Interviewer: What chemical problem does this site pose?

Designer: The target, UPF0122 protein DCY75_04175 from Eubacteriales, presents helices where hydrophobic side chains lie beside acidic and polar ones. A binder must cover the greasy surface without stranding polar groups away from water. All structures and binding effects here come from a model's predictions, not from measurement.

Interviewer: The target sequence is: MVVCVKKKTLHLLGGAGMEKNIRLTLLYDQYSELLSEKKQRVFELYYHEDLSLAEISEPTKTTRQGVRDLLARTADELLRYEEALGLLEKSCIRQDSAAKIKEILQDNPSMLKKIEPLLNELI

The starting minibinder, 67 residues long, is: SPSRRRKGGRLVSPYTVRYLLNYIDSFEDEEIRRKARELYEEFKDEDGGITAYEVFQIFDRARELQQ

Structure prediction before any mutation:
């Protein structure tokens, strides 16, 4: 995944462990409705509910290997959606731009008060 | 439930916030933990919500401090 604001931040999100989990949950927050219901359920049981592969296998009527494969495919789909659509990246660009506009206006509080609600709608 | 939009911009889910806070708490360096937590407290709204952009800003700060 590429974050246009900071390419170095993408490198951090590509790391292992906790940073990877945060990256996946950010993508899930953005794209979950594009996933099949089964992929949504397996993702949520594993990442949101912290169930083991064995604990997911029974309610989803699959094997532990099947759960692991489904999780891997789900992660790959989320990455592909962001590669194609860039919605997470674009939201970050909008927020970075809004922050810069507020900085330019920091010495004009009357104008900042007028424009801030408009920026909040755009981002 | 859907993300809330109280502070402008799409809020991350509470699950993402949980992962972020666990990530911050996992830092061995006390100064890094304190600074990262300070940024979260600055960014969060009344309900503890933040945006993805703010998550990335915390990551950037944590990497700077590790250098």
């Amino acid at each position: 995944m590429v974050v246009c604001v900071k390419k170095k931040t993408l490198h951090l999100l590509g790391g292992a462990g906790m940073e990877k989990n945060i990256r996946l949950t950010l993508l899930y927050d953005q794209y979950s409705e594009l996933l099949s219901e089964k992929k949504q359920r397996v993702f949520e049981l594993y990442y949101h509910e912290d169930l083991s592969l064995a604990e997911i296998s029974e309610p989803t009527k699959t094997t532990r290997q099947g759960v692991r494969d489904l999780l891997a495919r789900t992660a790959d789909e989320l990455l592909r959606y962001e590669e194609a659509l860039g919605l997470l990246e674009k939201s970050c660009i909008r927020q970075d731009s809004a922050a810069k506009i507020k900085e330019i206006l920091q010495d004009n509080p009357s104008m900042l008060k007028k424009i801030e609600p408009l920026l909040n709608e755009l981002i | 439930s859907p993300s809330r939009r109280r502070k402008g911009g799409r809020l991350v889910s509470p699950y993402t916030v949980r992962y972020l806070l666990n990530y911050i708490d996992s830092f061995e360096d006390e100064e890094i933990r304190r600074k990262a937590r300070e940024l979260y407290e600055e960014f969060k709204d009344e309900d503890g919500g933040i945006t993805a952009y703010e998550v990335f800003q915390i990551f950037d700060r944590a990497r700077e401090l590790q250098q």

Each candidate alters the parent, the best binder so far. What happens with L20->D?

Designer: L20, in helix 1, only grazes target I22. Predicted binding is far weaker, and the model finds no reliable placement for the binder. So slight a contact explains little; aspartate may disturb the binder's own fold.

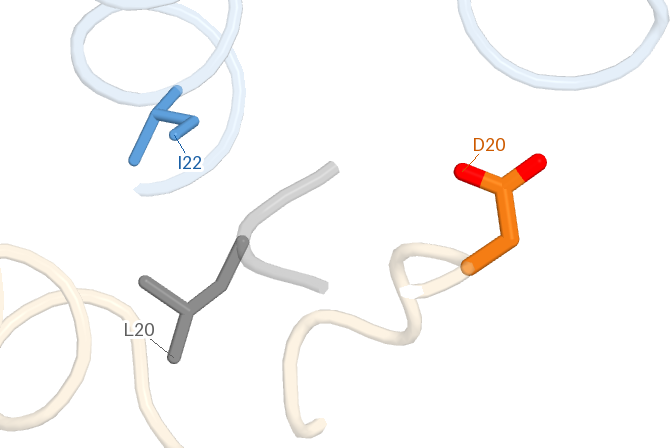
L20->D near target I22, overlaid on the parent's pose, with the old side chain gray, the new orange and target residues blue. Each close-up shows one of several predicted models, with close polar atoms joined by dashes; the text counts only contacts that most of the models share.

Interviewer: And D60->Y, in helix 3?

Designer: D60 brushes target T9. The substitution is predicted to be neutral. Tyrosine rests against target C4, apparently adding little.

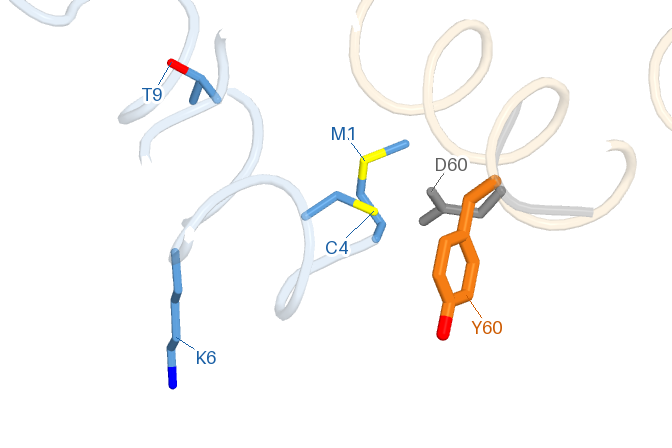
D60->Y with target M1, C4, K6 and T9.

Interviewer: What about Y15->F?

Designer: Y15, in helix 1, lies against target H48. Predicted affinity is essentially unchanged. Phenylalanine keeps that contact, suggesting the hydroxyl is dispensable.

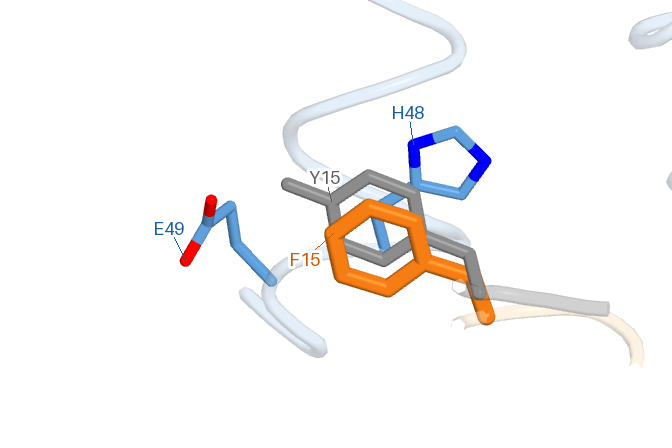
Y15->F with target H48 and E49.

Interviewer: Suppose it comes paired, as Y15->F + T16->I?

Designer: Beside Y15's contact with target H48, T16 hydrogen-bonds to target T25 and D29 and touches L26. Predicted affinity is lower. Isoleucine touches all three but cannot make those bonds, and binder R18 loses its bond to target Y47's backbone. Since Y15->F alone is neutral, T16->I is the likely cause.

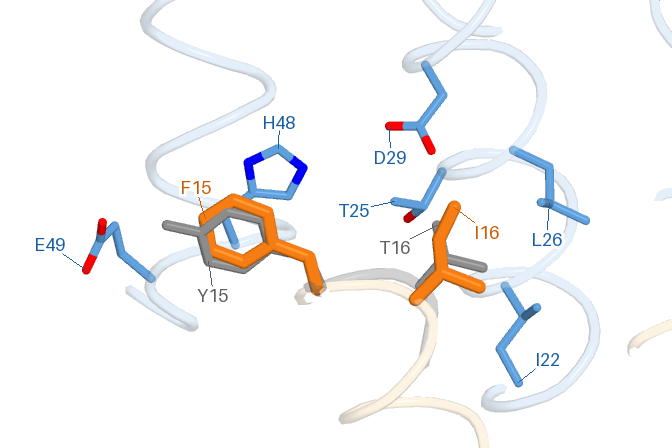
Y15->F + T16->I with target T25, L26, D29 and H48.

Interviewer: How does R10->H + Y19->W fare?

Designer: Loop residue R10 bonds to target D29's backbone. Y19, in helix 1, contacts target N21, I22, T25 and Y47, bonding to Y47's backbone. The model rates binding about the same. Histidine merely skims target I123, while tryptophan retains target N21, T25 and the backbone bond. R10's bond seems expendable.

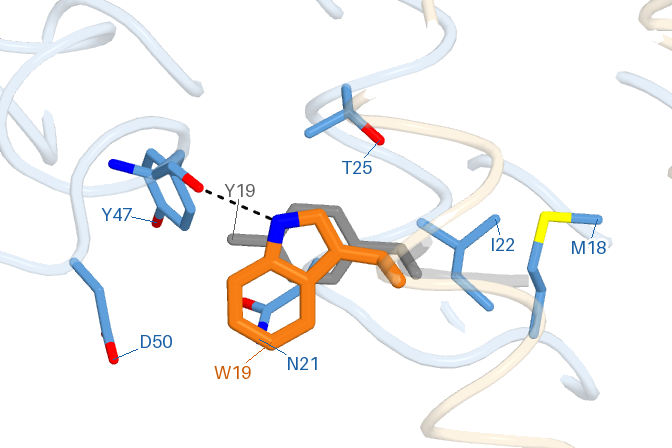
Y19->W with target N21, I22, T25 and Y47.

Interviewer: And G8->L + R10->E, both in the loop?

Designer: G8 lightly touches target N120 and I123, and R10 has that backbone bond. Predicted binding hardly changes. Neither new residue holds a lasting target contact, so these positions appear tolerant.

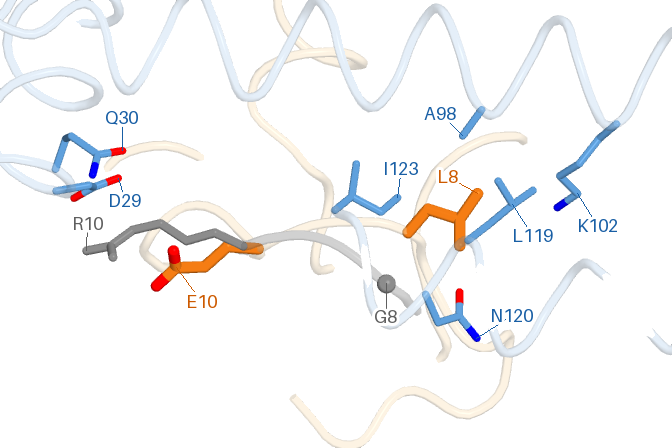
G8->L + R10->E with target D29, Q30, N120 and I123.

Interviewer: What does V12->D do?

Designer: V12, also in the loop, sits against target L26. This candidate is far less likely to bind, by the model. Aspartate finds no steady partner, and binder R10 and S13 lose their bonds to target D29, although binder L11 and A52 now reach L26. A carboxylate probably suits neither the leucine nor the nearby acid.

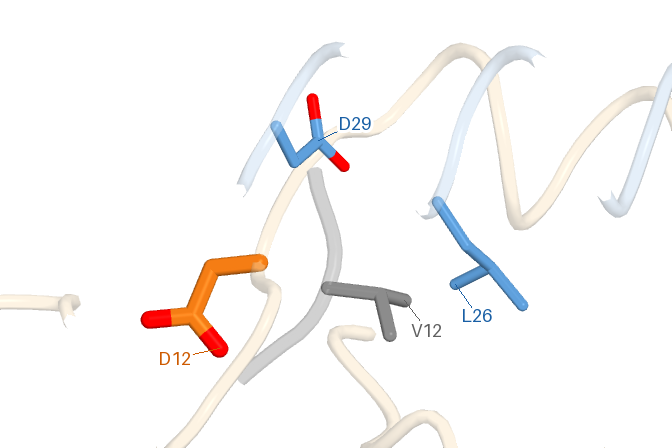
V12->D with target L26 and D29.

Interviewer: What about T16->R?

Designer: T16 is the helix 1 residue bonded to target T25 and D29. Predicted affinity is much lower, with no dependable pose. Arginine could pair with an aspartate in principle, but is probably too large here.

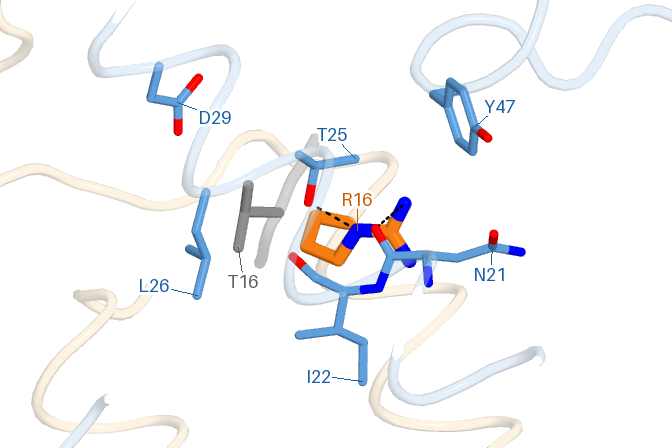
T16->R with target T25, L26, D29 and Y47.

Interviewer: And K7->Q + V12->P?

Designer: In the loop, K7 grazes target N120 and V12 covers target L26. The pair is predicted to be strongly deleterious. Glutamine has no stable contact, but proline still touches L26, so the contacts don't explain the drop. Proline may constrain the loop unfavorably, though neither substitution is isolated.

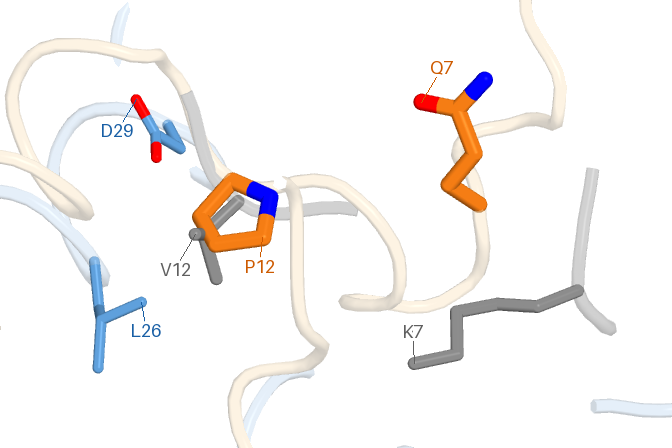
K7->Q + V12->P with target L26 and D29.

Interviewer: How about T16->D?

Designer: This replaces the threonine that meets target T25, L26 and D29. Predicted binding is far weaker, and the binder's placement becomes uncertain. Aspartate is small, but would likely repel D29.

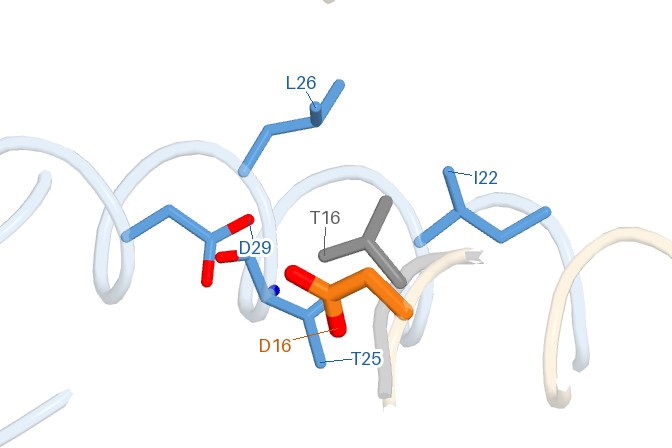
T16->D, overlaid on the parent's pose, with target I22, T25, L26 and D29.

Interviewer: What comes of S13->H + Y19->H?

Designer: Loop residue S13 bonds to target D29 through both backbone and side chain, while Y19 spans target N21, I22, T25 and Y47. Predicted affinity is lower, and the pose shifts. Binder H13 reaches target H48 but keeps only its backbone bond to D29; H19 keeps the bond to target Y47 without the packing. Either loss could matter.

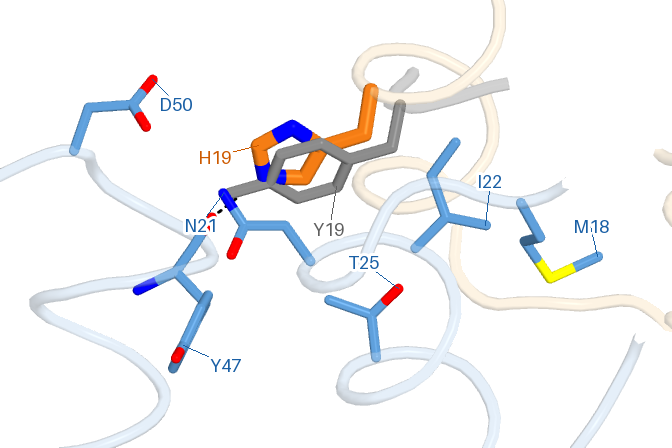
Y19->H with target N21, I22, T25 and Y47.

Interviewer: The parent is still the starting design. What about K7->N + R10->M?

Designer: K7 skims target N120, and R10 bonds to target D29's backbone. Predicted binding is stronger, and this becomes the parent. Asparagine settles against N120, while methionine just brushes target Q30. Binder Y23 and F27 gain target G14 and L13 respectively, as binder Y19 and N22 lose target I22 and M18. The gain may reflect this resettling, and neither substitution can take sole credit.

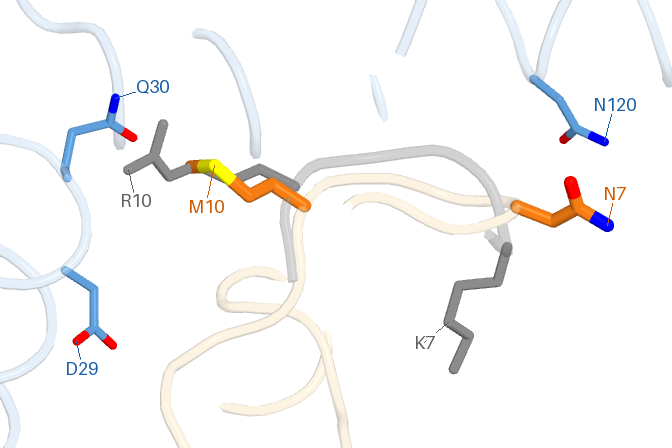
K7->N + R10->M with target D29, Q30 and N120.

Interviewer: And G9->W on that parent?

Designer: Loop residue G9 has only glancing contact with target Q95 and I123. The change is predicted to be neutral. Tryptophan covers target R94, Q95, A98 and I123, but the pose shifts and the newly gained N120, G14 and L13 contacts vanish, perhaps cancelling any benefit.

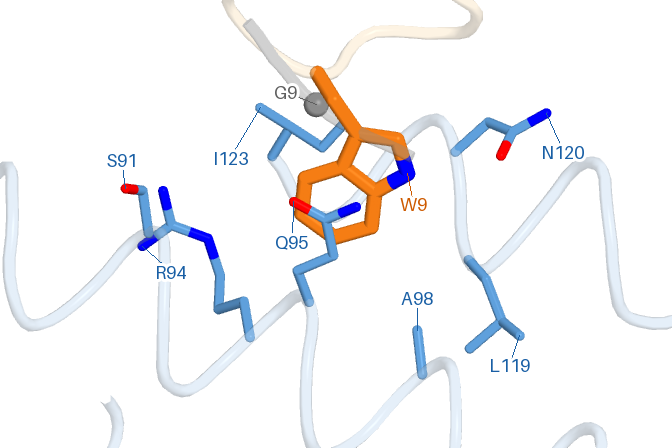
G9->W with target R94, Q95, A98 and I123.

Interviewer: What about Y23->F + F27->Q?

Designer: Y23, in helix 1, contacts target L13, G14, M18, E19 and I22, bonding to E19 and L13's backbone. Loop residue F27 also touches L13. Predicted affinity stays about level. In a shifted pose, F23 retains E19 and I22 without hydrogen bonds, and Q27 disengages. Binder F56 and F59 pick up target M18, which may compensate.

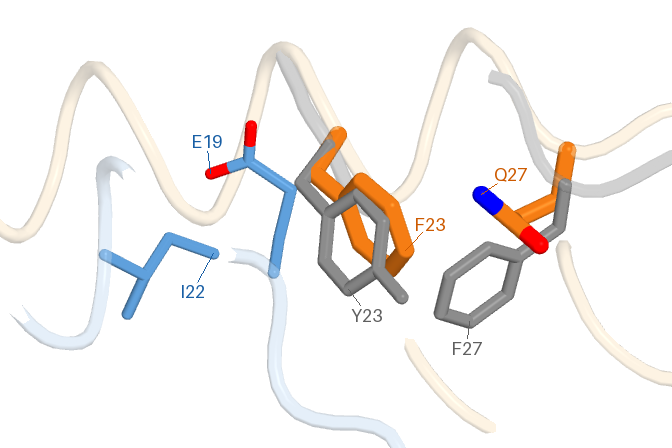
Y23->F + F27->Q with target E19 and I22, the parent overlaid on the new pose.

Interviewer: How does N7->R + Y19->L fare?

Designer: N7 rests on target N120; Y19 contacts target N21, T25 and Y47, with its bond to Y47's backbone. By the model, this candidate is more likely to bind, so both substitutions carry forward. Yet arginine only grazes N120, leucine keeps just T25, and binder R18 loses its salt bridge to target D50. The contacts don't account for the gain.

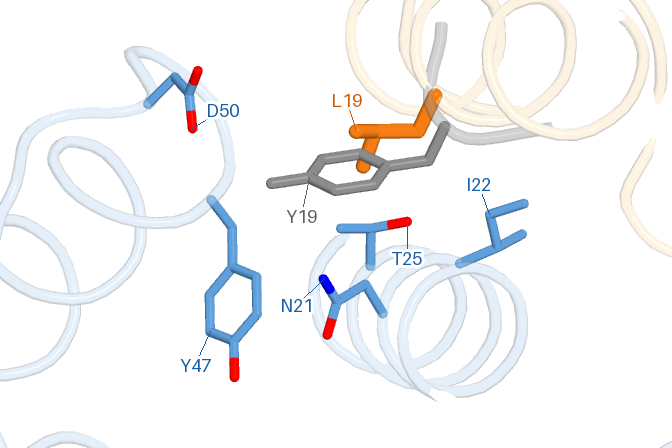
Y19->L with target N21, I22, T25, Y47 and D50.

Interviewer: And F59->M?

Designer: F59, in helix 3, lies against target E19 and I22. Predicted affinity is higher, making this the parent. Methionine keeps both contacts, and binder V55 gains target L26, though some contacts with target L13 and G14 go. A flexible side chain may let the helix seat better.

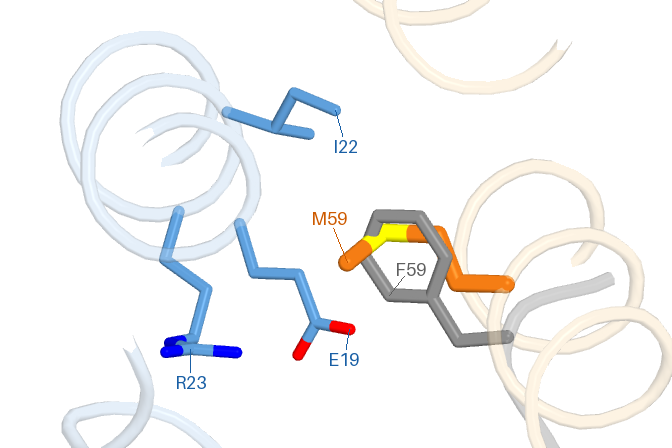
F59->M with target E19, I22 and R23.

Interviewer: Which design is best overall?

Designer: That last candidate, carrying K7->R + R10->M + Y19->L + F59->M relative to the start. Its predicted binding is far stronger than the starting design's, and the model is confident in the interface.

Its sequence is: SPSRRRRGGMLVSPYTVRLLLNYIDSFEDEEIRRKARELYEEFKDEDGGITAYEVFQIMDRARELQQ

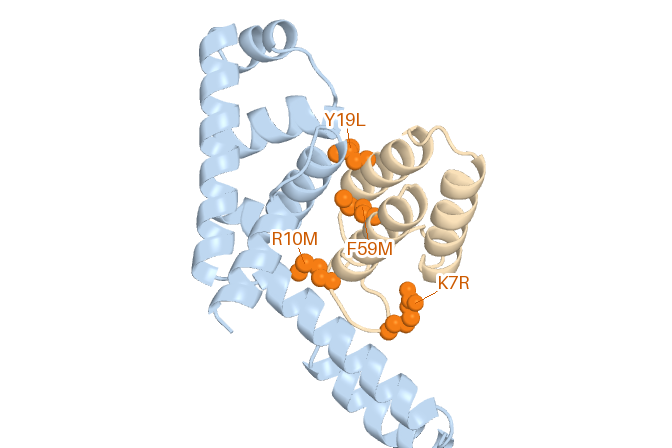
The final complex, with the target pale blue, the binder pale orange and side chains differing from the start as orange spheres.

Interviewer: So what does this target want from a binder?

Designer: The predictions favor a close match around target T25, L26 and D29: valine at binder position 12, threonine's small hydroxyl-bearing side chain at 16, and probably serine at 13. They favor methionine at 59, and leucine at 19 with arginine at 7 and methionine at 10, though those three arrive only in paired substitutions. Tyrosine or phenylalanine serves at 15 and 23.

Binder T51, Y53 and F56 cover the target helix bearing L88, C92, Q95 and D96, but no candidate tests them. The predictions argue against aspartate at 12, 16 or 20, arginine or isoleucine at 16, and possibly proline at 12. Added aromatic contacts from 9 or 60 bring no predicted gain.